Q: A single tryptophan stands out in the mostly helical site on this target, Regulator of G-protein signaling 8. What surrounds it, and what does the 66-residue minibinder offer in return?

Target sequence: MITTQKRHSMERRSRGQTEFSEENLEFWLACEEFKKIRSTTKLAAKAHRIFEEFIDVQAPREVNLDFQTREATRRNLEEPSPSCFDQAQGKIHSLMEKDSYPRFLRSKIYTDLLSQTQRRLS

Starting binder: EITKKELYESIKNNPKISAGKKVFVLGISFEMVKRDKKMSKKEKEELLELLMDNIAEAMEELAKSQ

Backbone model:
Amino acid sequence: MITTQKRHSMERRSRGQTEFSEENLEFWLACEEFKKIRSTTKLAAKAHRIFEEFIDVQAPREVNLDFQTREATRRNLEEPSPSCFDQAQGKIHSLMEKDSYPRFLRSKIYTDLLSQTQRRLS
Amino acid sequence: EITKKELYESIKNNPKISAGKKVFVLGISFEMVKRDKKMSKKEKEELLELLMDNIAEAMEELAKSQ
């Protein structure tokens, strides 16, 4: 039986998206951007938007987090700080390393990048 | 708010991110930008050029660490 994850990956490729979980990468990148916000007000607003988009139950771009990590992150939002997503970000990074990174190293994406960068490094 | 260009450069320059992770993150970002159908041709060309430069630097860093 094809899992829901595998079916969604195939659909994303047919619509021009990659076979790697874009939600995990977009969440990870959003967390990196978040850490650079200096305004306390903008930091708090962004924290709530990231949580609602990626973390909350039934989020439209939900990433796969265990209950304890989701609730710890929800609690951090009571007093948002630059580190409030660090635990969630680390867990999502580990998922990408376990599943997406090995497939990336064998992918045409990676081998094409090697060819293109060889020309620049020469 | 920072631009995508600033974000990608910050990743490439971050000493806490391993070279392998930089290549992975920036490499997938390159493919996502390349396949993006909503982005203007000018923005896409600028981001792809920046990403290729950053990826080349990350790959050089990776090679030196081996």

A: The target's Trp28 belongs to a broad hydrophobic surface that includes Leu25, Tyr101, Phe104 and Leu113, bordered by glutamates and Arg120. The binder lays its second helix across the middle, its first beside Trp28 and Glu33, and its third along the stretch from Tyr110 to Leu121. All structures and binding changes here are computed predictions, not measurements.

Q: What happens when the binder takes Asn14→Ser and Asp53→Glu?

A: The result is a large predicted loss. Asn14, in a loop, only grazes the target's Glu32, while Asp53, in the third helix, forms a salt bridge with the target's Arg120. Neither replacement keeps a steady contact, and the binder's Glu49 also loses its bridge to Arg120. That end of the interface seems to loosen, but either mutation could be responsible.

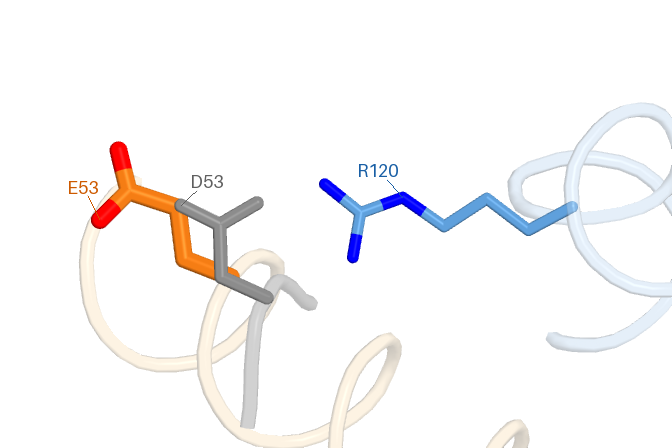
Asp53→Glu near the target's Arg120, with the old side chain in gray, the new one in orange and target residues in blue. Here and below, any dashes link polar atoms that lie close in one sampled model; some don't hold up in repeat predictions, and the text doesn't count them.

Q: How about Glu31→Gln with Ala56→Thr?

A: The modelled interface improves, and this mutant becomes the current lead. Gln31, in the second helix, rests on the target's Ile109 as glutamate did, and a neutral amide may suit that nonpolar neighbor better. Thr56, in the third, keeps alanine's contacts with the target's Thr117 and Leu121, though not Arg120. The binder's Arg35 also trades a backbone hydrogen bond for a salt bridge with the target's Glu22. The credit cannot be divided between the mutations.

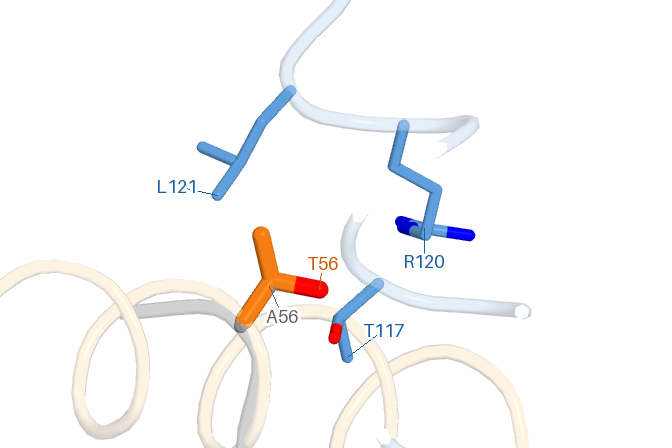
Ala56→Thr beside the target's Thr117, Arg120 and Leu121.

Q: What do Lys4→Ala and Leu7→Ile do in the first helix?

A: They make a far poorer predicted binder. In the current lead, Lys4 pairs with the target's Glu33, and Leu7 lies against its Leu29 and Glu33. The mutant cannot be placed reliably on the target. Losing the charge or adding a branch near the helix backbone could each contribute.

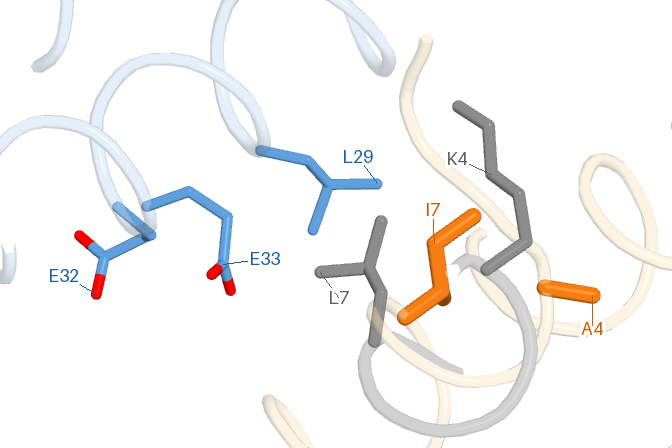
Leu7→Ile and Lys4→Ala with the target's Leu29, Glu32 and Glu33.

Q: And Asp53→Asn together with Thr56→Ala?

A: The modelled interaction gets much weaker. Asn53 only brushes the target's Arg120, where aspartate made a salt bridge. Ala56 keeps the target's Thr117 but no longer reaches Leu121, and the binder's Glu60 loses Leu121 too. The third helix appears less well seated, though neither mutation is isolated.

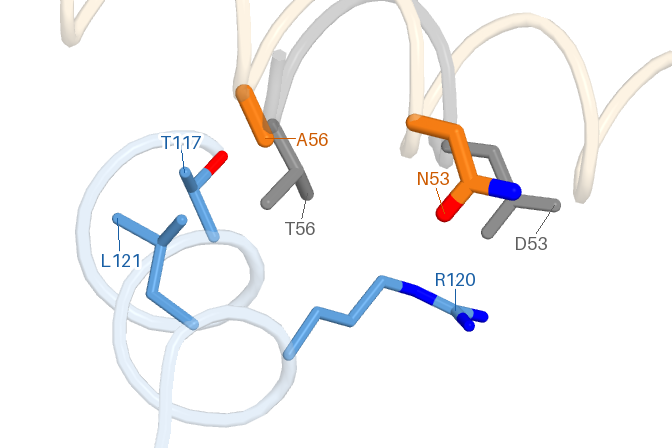
Thr56→Ala and Asp53→Asn facing the target's Thr117, Arg120 and Leu121.

Q: How does Phe24→Leu fare in the second helix?

A: It brings a large predicted loss. Phe24 nestles among the target's Met96, Ser100, Tyr101 and Phe104. Leucine keeps Met96 and Tyr101 and picks up Glu97, but lets go of Ser100 and Phe104. The whole binder shifts, breaking the bridge from its Arg35 to the target's Glu22. The flat ring probably helps position the helix.

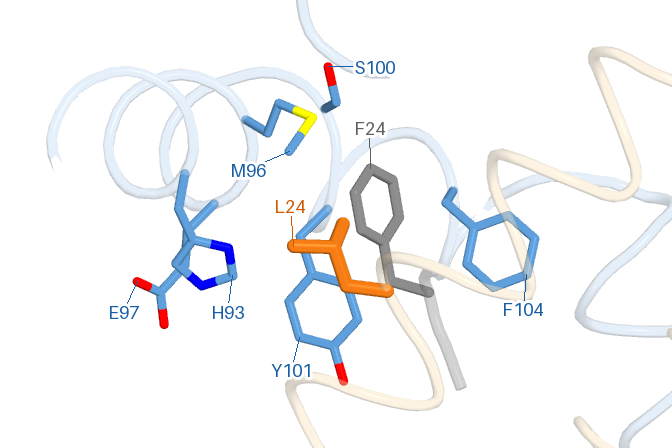
Phe24→Leu among the target's His93, Met96, Glu97, Ser100, Tyr101 and Phe104.

Q: What about Phe24→Trp?

A: The modelled interface deteriorates, though less than with leucine. Tryptophan touches the same target residues as phenylalanine, so the contacts alone do not explain the loss. Its larger ring system may fit the space less comfortably.

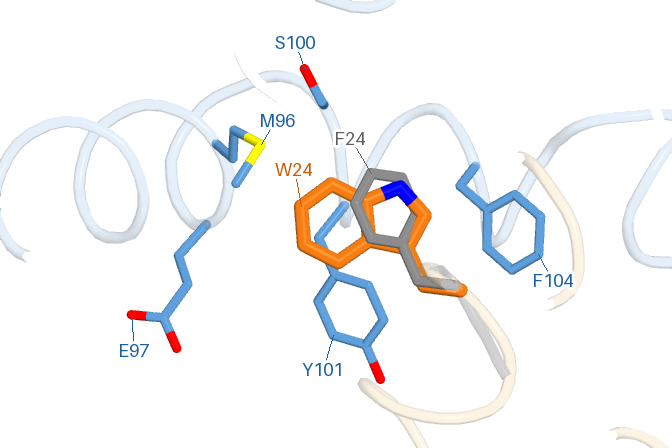
Phe24→Trp with the target's Met96, Glu97, Ser100, Tyr101 and Phe104.

Q: What comes of Gly27→Asn, one turn along?

A: This mutant is a much poorer predicted binder. Gly27 lies just within reach of the target's Ile109 and Leu113, and with asparagine there no dependable binding arrangement emerges. Having no side chain may let the helix approach closely, whereas an amide would crowd a nonpolar surface.

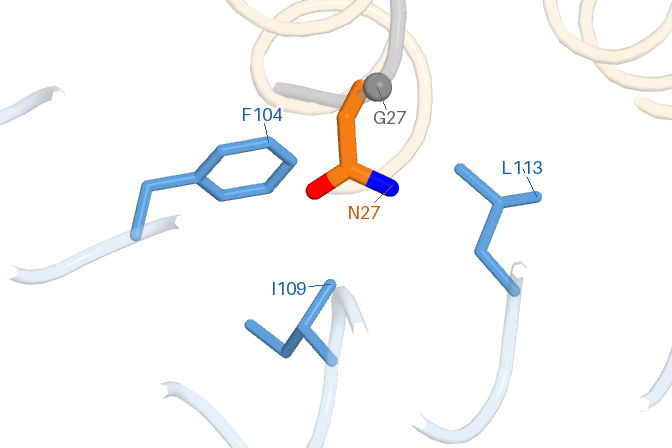
Gly27→Asn near the target's Phe104, Ile109 and Leu113.

Q: What follows from Gly20→Phe, Lys21→Tyr and Phe30→Leu, all in the second helix?

A: Together they give a predicted gain, and all three enter the current lead. Gly20 hardly meets the target's Tyr101, while phenylalanine covers Tyr101, Phe104 and Leu105. Lys21 touches the target's His93 and pairs with Glu97. Tyrosine gives up that salt bridge, but lies against Trp28, His93 and Met96 and hydrogen bonds to Trp28. Leu30 skims the target's Leu113, where Phe30 had no steady contact in the previous lead. This mutant alone cannot say which change helps.

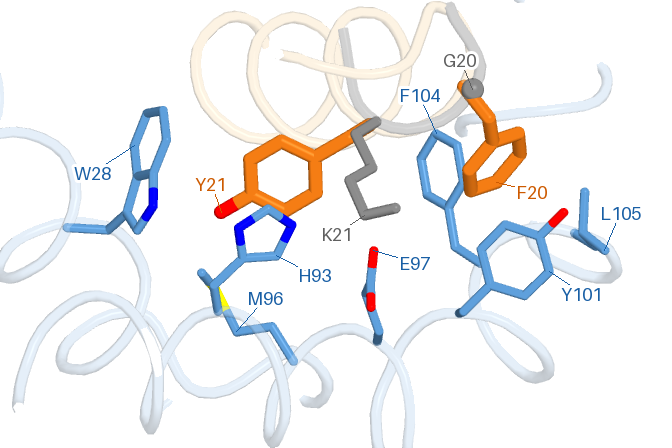
Lys21→Tyr and Gly20→Phe with the target's Trp28, His93, Met96, Glu97, Tyr101, Phe104 and Leu105.

Q: How do Ile2→Met and Met32→Pro turn out?

A: The modelled interface deteriorates sharply. Met2, in the opening loop, keeps isoleucine's contacts with the target's Glu33 and Lys36. Met32 spreads over the target's Glu22, Leu25 and Glu26, but proline barely reaches the two glutamates, and the binder's Tyr21 and Val25 lose contacts as well. Proline cannot donate a backbone hydrogen bond and may distort the second helix, making it the likelier cause, though that is not tested separately.

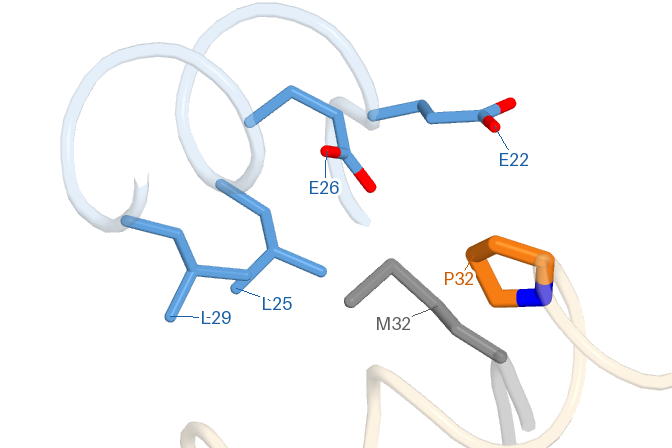
Met32→Pro beside the target's Glu22, Leu25, Glu26 and Leu29.

Q: And the binder's Phe20→Trp, Phe24→Leu and Leu30→Ile in combination?

A: The predicted loss is large. Trp20 leaves the target's Phe104 and Leu105 for His93 and Glu97, keeping Tyr101. Leu24 still touches the residues around phenylalanine's pocket, and Ile30 settles on the target's Leu113, but the binder's Val23 and Ile28 both come off the target's Phe104. Leu24 is a plausible cause given its earlier result, although the other two may contribute.

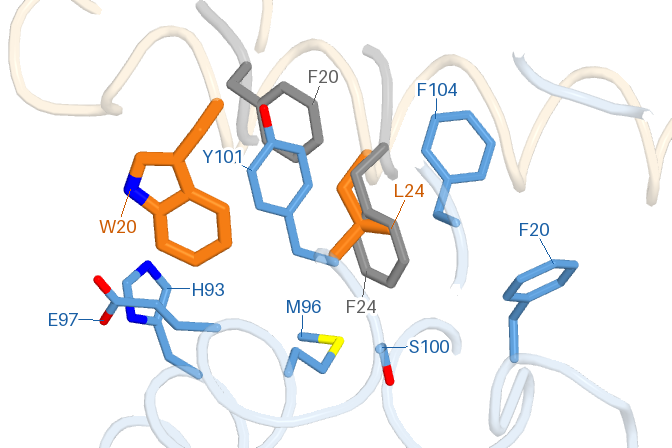
The binder's Phe24→Leu and Phe20→Trp with the target's Phe20, His93, Met96, Glu97, Ser100, Tyr101 and Phe104.

Q: What is the effect of Leu7→Tyr with Thr56→Glu?

A: The modelled interaction becomes far weaker. In the current lead, Leu7 touches the target's Leu29 and Glu33, and Thr56 touches its Arg120. Glutamate could in principle pair with that arginine, but the mutant has no trustworthy placement in which to judge it. Added bulk at either position might interfere.

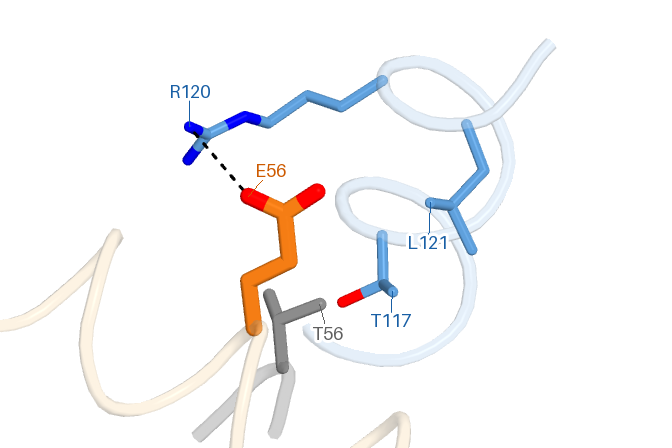
Thr56→Glu near the target's Thr117, Arg120 and Leu121.

Q: What does the binder's Phe20→Gly do by itself?

A: It makes a better predicted binder, which takes over as the current lead. The ring's packing on the target's Tyr101, Phe104 and Leu105 shrinks to a faint touch on Tyr101. The binder's Tyr21 loses its hydrogen bond to Trp28 but gains contact with Glu97, and its Met59 regains the target's Leu113. Perhaps the ring hinders seating elsewhere, despite its own contacts. The benefit of the earlier triple mutation therefore lies with Tyr21, Leu30 or both.

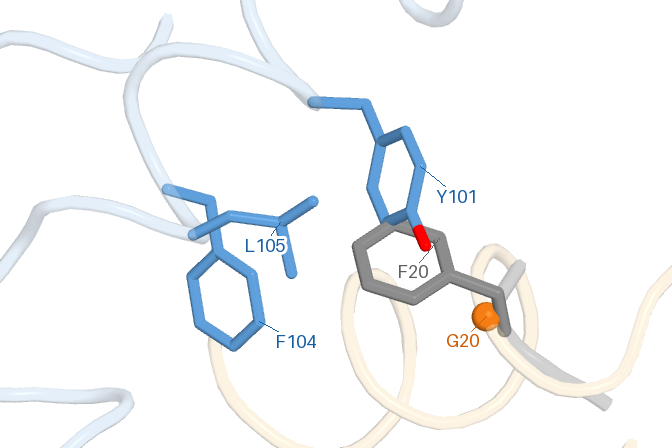
The binder's Phe20→Gly beside the target's Tyr101, Phe104 and Leu105.

Q: Where does Leu7→Tyr with Ile28→Val come out?

A: It is a far poorer predicted binder. Tyr7 rests on the target's Leu29, while leucine in the current lead rests on Glu33. Ile28, in the second helix, spans the target's Phe20, Leu25 and Phe104, and the shorter valine misses Phe20. A gap in that hydrophobic cluster could be costly, but Tyr7 also appears in an earlier large loss, so the cause stays open.

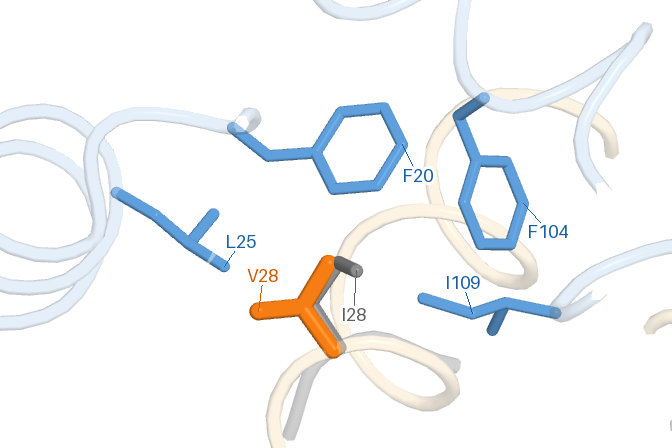
Ile28→Val with the target's Phe20, Leu25, Phe104 and Ile109.

Q: How does Asp53→Val compare?

A: The modelled interface is about as good as before, and the current lead stays. Valine scarcely touches the target's Arg120, so aspartate's salt bridge appears dispensable here, perhaps because the binder's Glu49 also pairs with that arginine. Losing this bridge is thus unlikely to be the whole explanation for the earlier mutants carrying Glu53 or Asn53.

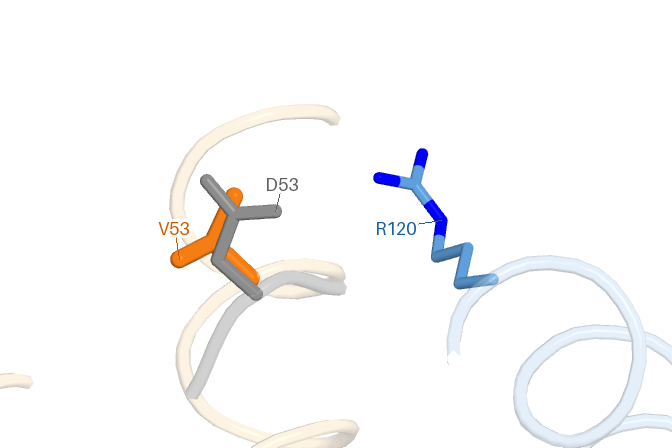
Asp53→Val near the target's Arg120.

Q: And Ile55→Arg, in the same helix?

A: A large predicted loss follows. Ile55 sits against the target's Leu113, and with arginine the binder finds no convincing position. A long, charged side chain is probably hard to accommodate at this hydrophobic contact.

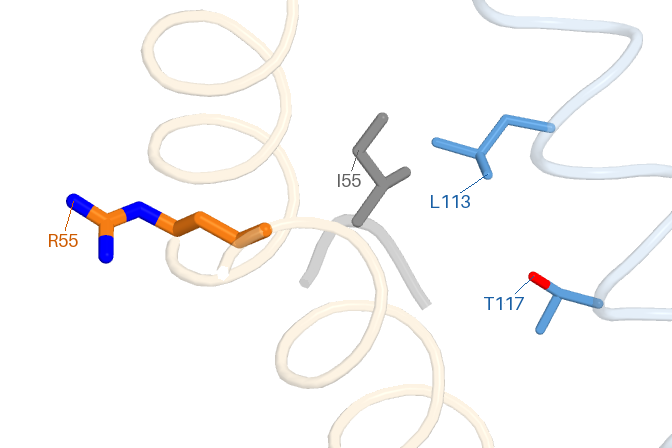
Ile55→Arg facing the target's Leu113 and Thr117.

Q: What happens with Glu60→Lys?

A: Predicted binding is essentially unchanged, so the current lead keeps glutamate. Both side chains lean on the target's Leu121 at the edge of the site. The contact likely uses their carbon stems, leaving the charged tips in solvent.

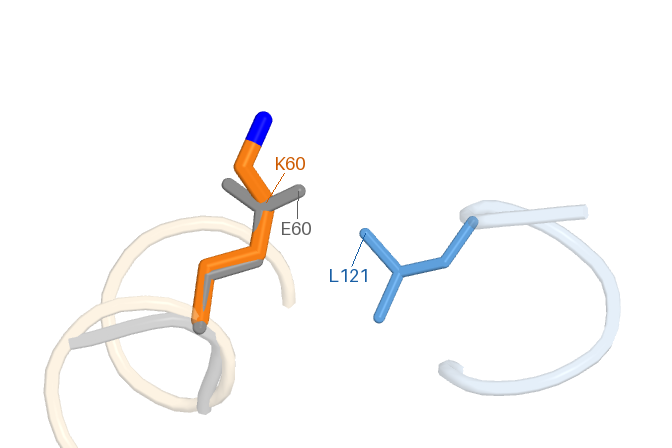
Glu60→Lys beside the target's Leu121.

Q: What about Ile17→Val with Glu60→Gln?

A: There is no clear predicted gain or loss, and neither is carried forward. Val17, in the loop before the second helix, only grazes the target's Trp28, where isoleucine packs against it. Gln60 retains the target's Leu121, while the binder's Met52 slips off Leu113. These small adjustments seem tolerable together.

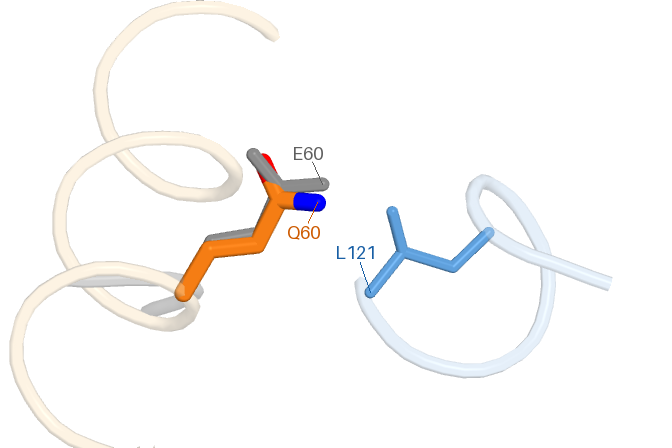
Glu60→Gln beside the target's Leu121.

Q: How does Phe24→Ile do?

A: The modelled interaction gets weaker. Isoleucine holds the target's Tyr101 and Phe104 but loses Met96 and Ser100. New polar contacts elsewhere, including a hydrogen bond from the binder's Ser18 to the target's Glu97, do not compensate. As with leucine and tryptophan, the shape seems to match this pocket less well than phenylalanine's.

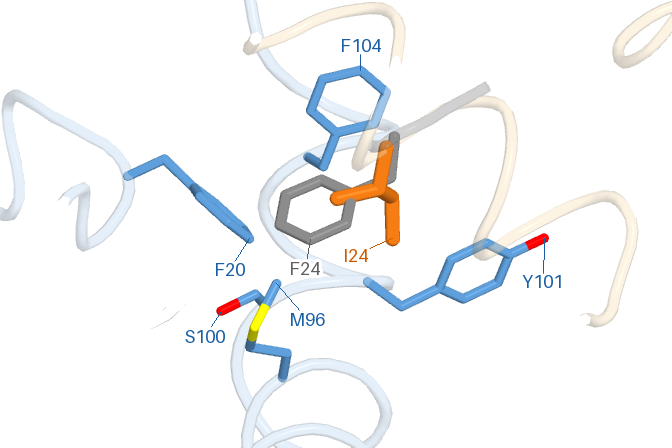
Phe24→Ile with the target's Phe20, Met96, Ser100, Tyr101 and Phe104.

Q: Which design is best overall?

A: It is the lead obtained by restoring Gly20, which differs from the start by Lys21→Tyr, Phe30→Leu, Glu31→Gln and Ala56→Thr. It is a far better predicted binder than the starting design, with a confidently modelled interface.

Final binder: EITKKELYESIKNNPKISAGYKVFVLGISLQMVKRDKKMSKKEKEELLELLMDNITEAMEELAKSQ

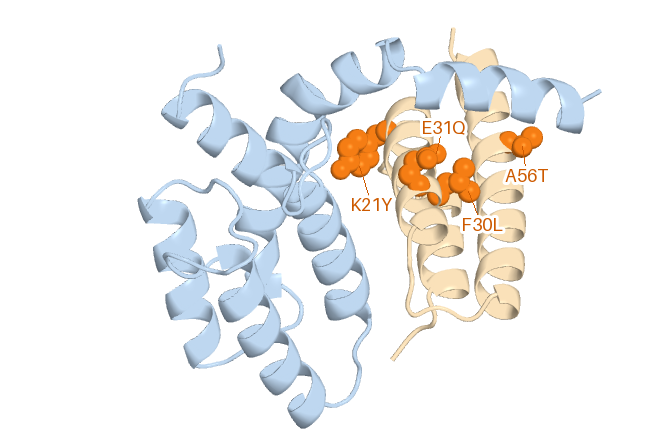
The whole final complex, with the target in pale blue, the binder in pale orange and side chains that differ from the start as orange spheres.

Q: What does this target want from a binder?

A: The predictions favor a closely seated, largely hydrophobic second helix. Single mutations support phenylalanine at binder position 24, against the target's Met96, Ser100, Tyr101 and Phe104, and glycine over phenylalanine at 20 and over asparagine at 27. They also favor nonpolar isoleucine over arginine at 55, against the target's Leu113.

The binder's Tyr21, beside the target's Trp28 and His93, is favored jointly with Leu30, as is Gln31 with Thr56. Its Leu7, Ile28 and Met32 look worth keeping, though each is changed only alongside another residue. At the rim, its Arg35 and Glu49 pair with the target's Glu22 and Arg120, while position 53 tolerates valine and position 60 accepts either charge.

The predictions argue against reshaping Phe24, adding bulk at the two glycines, placing charge at position 55 and, less certainly, putting proline in the second helix.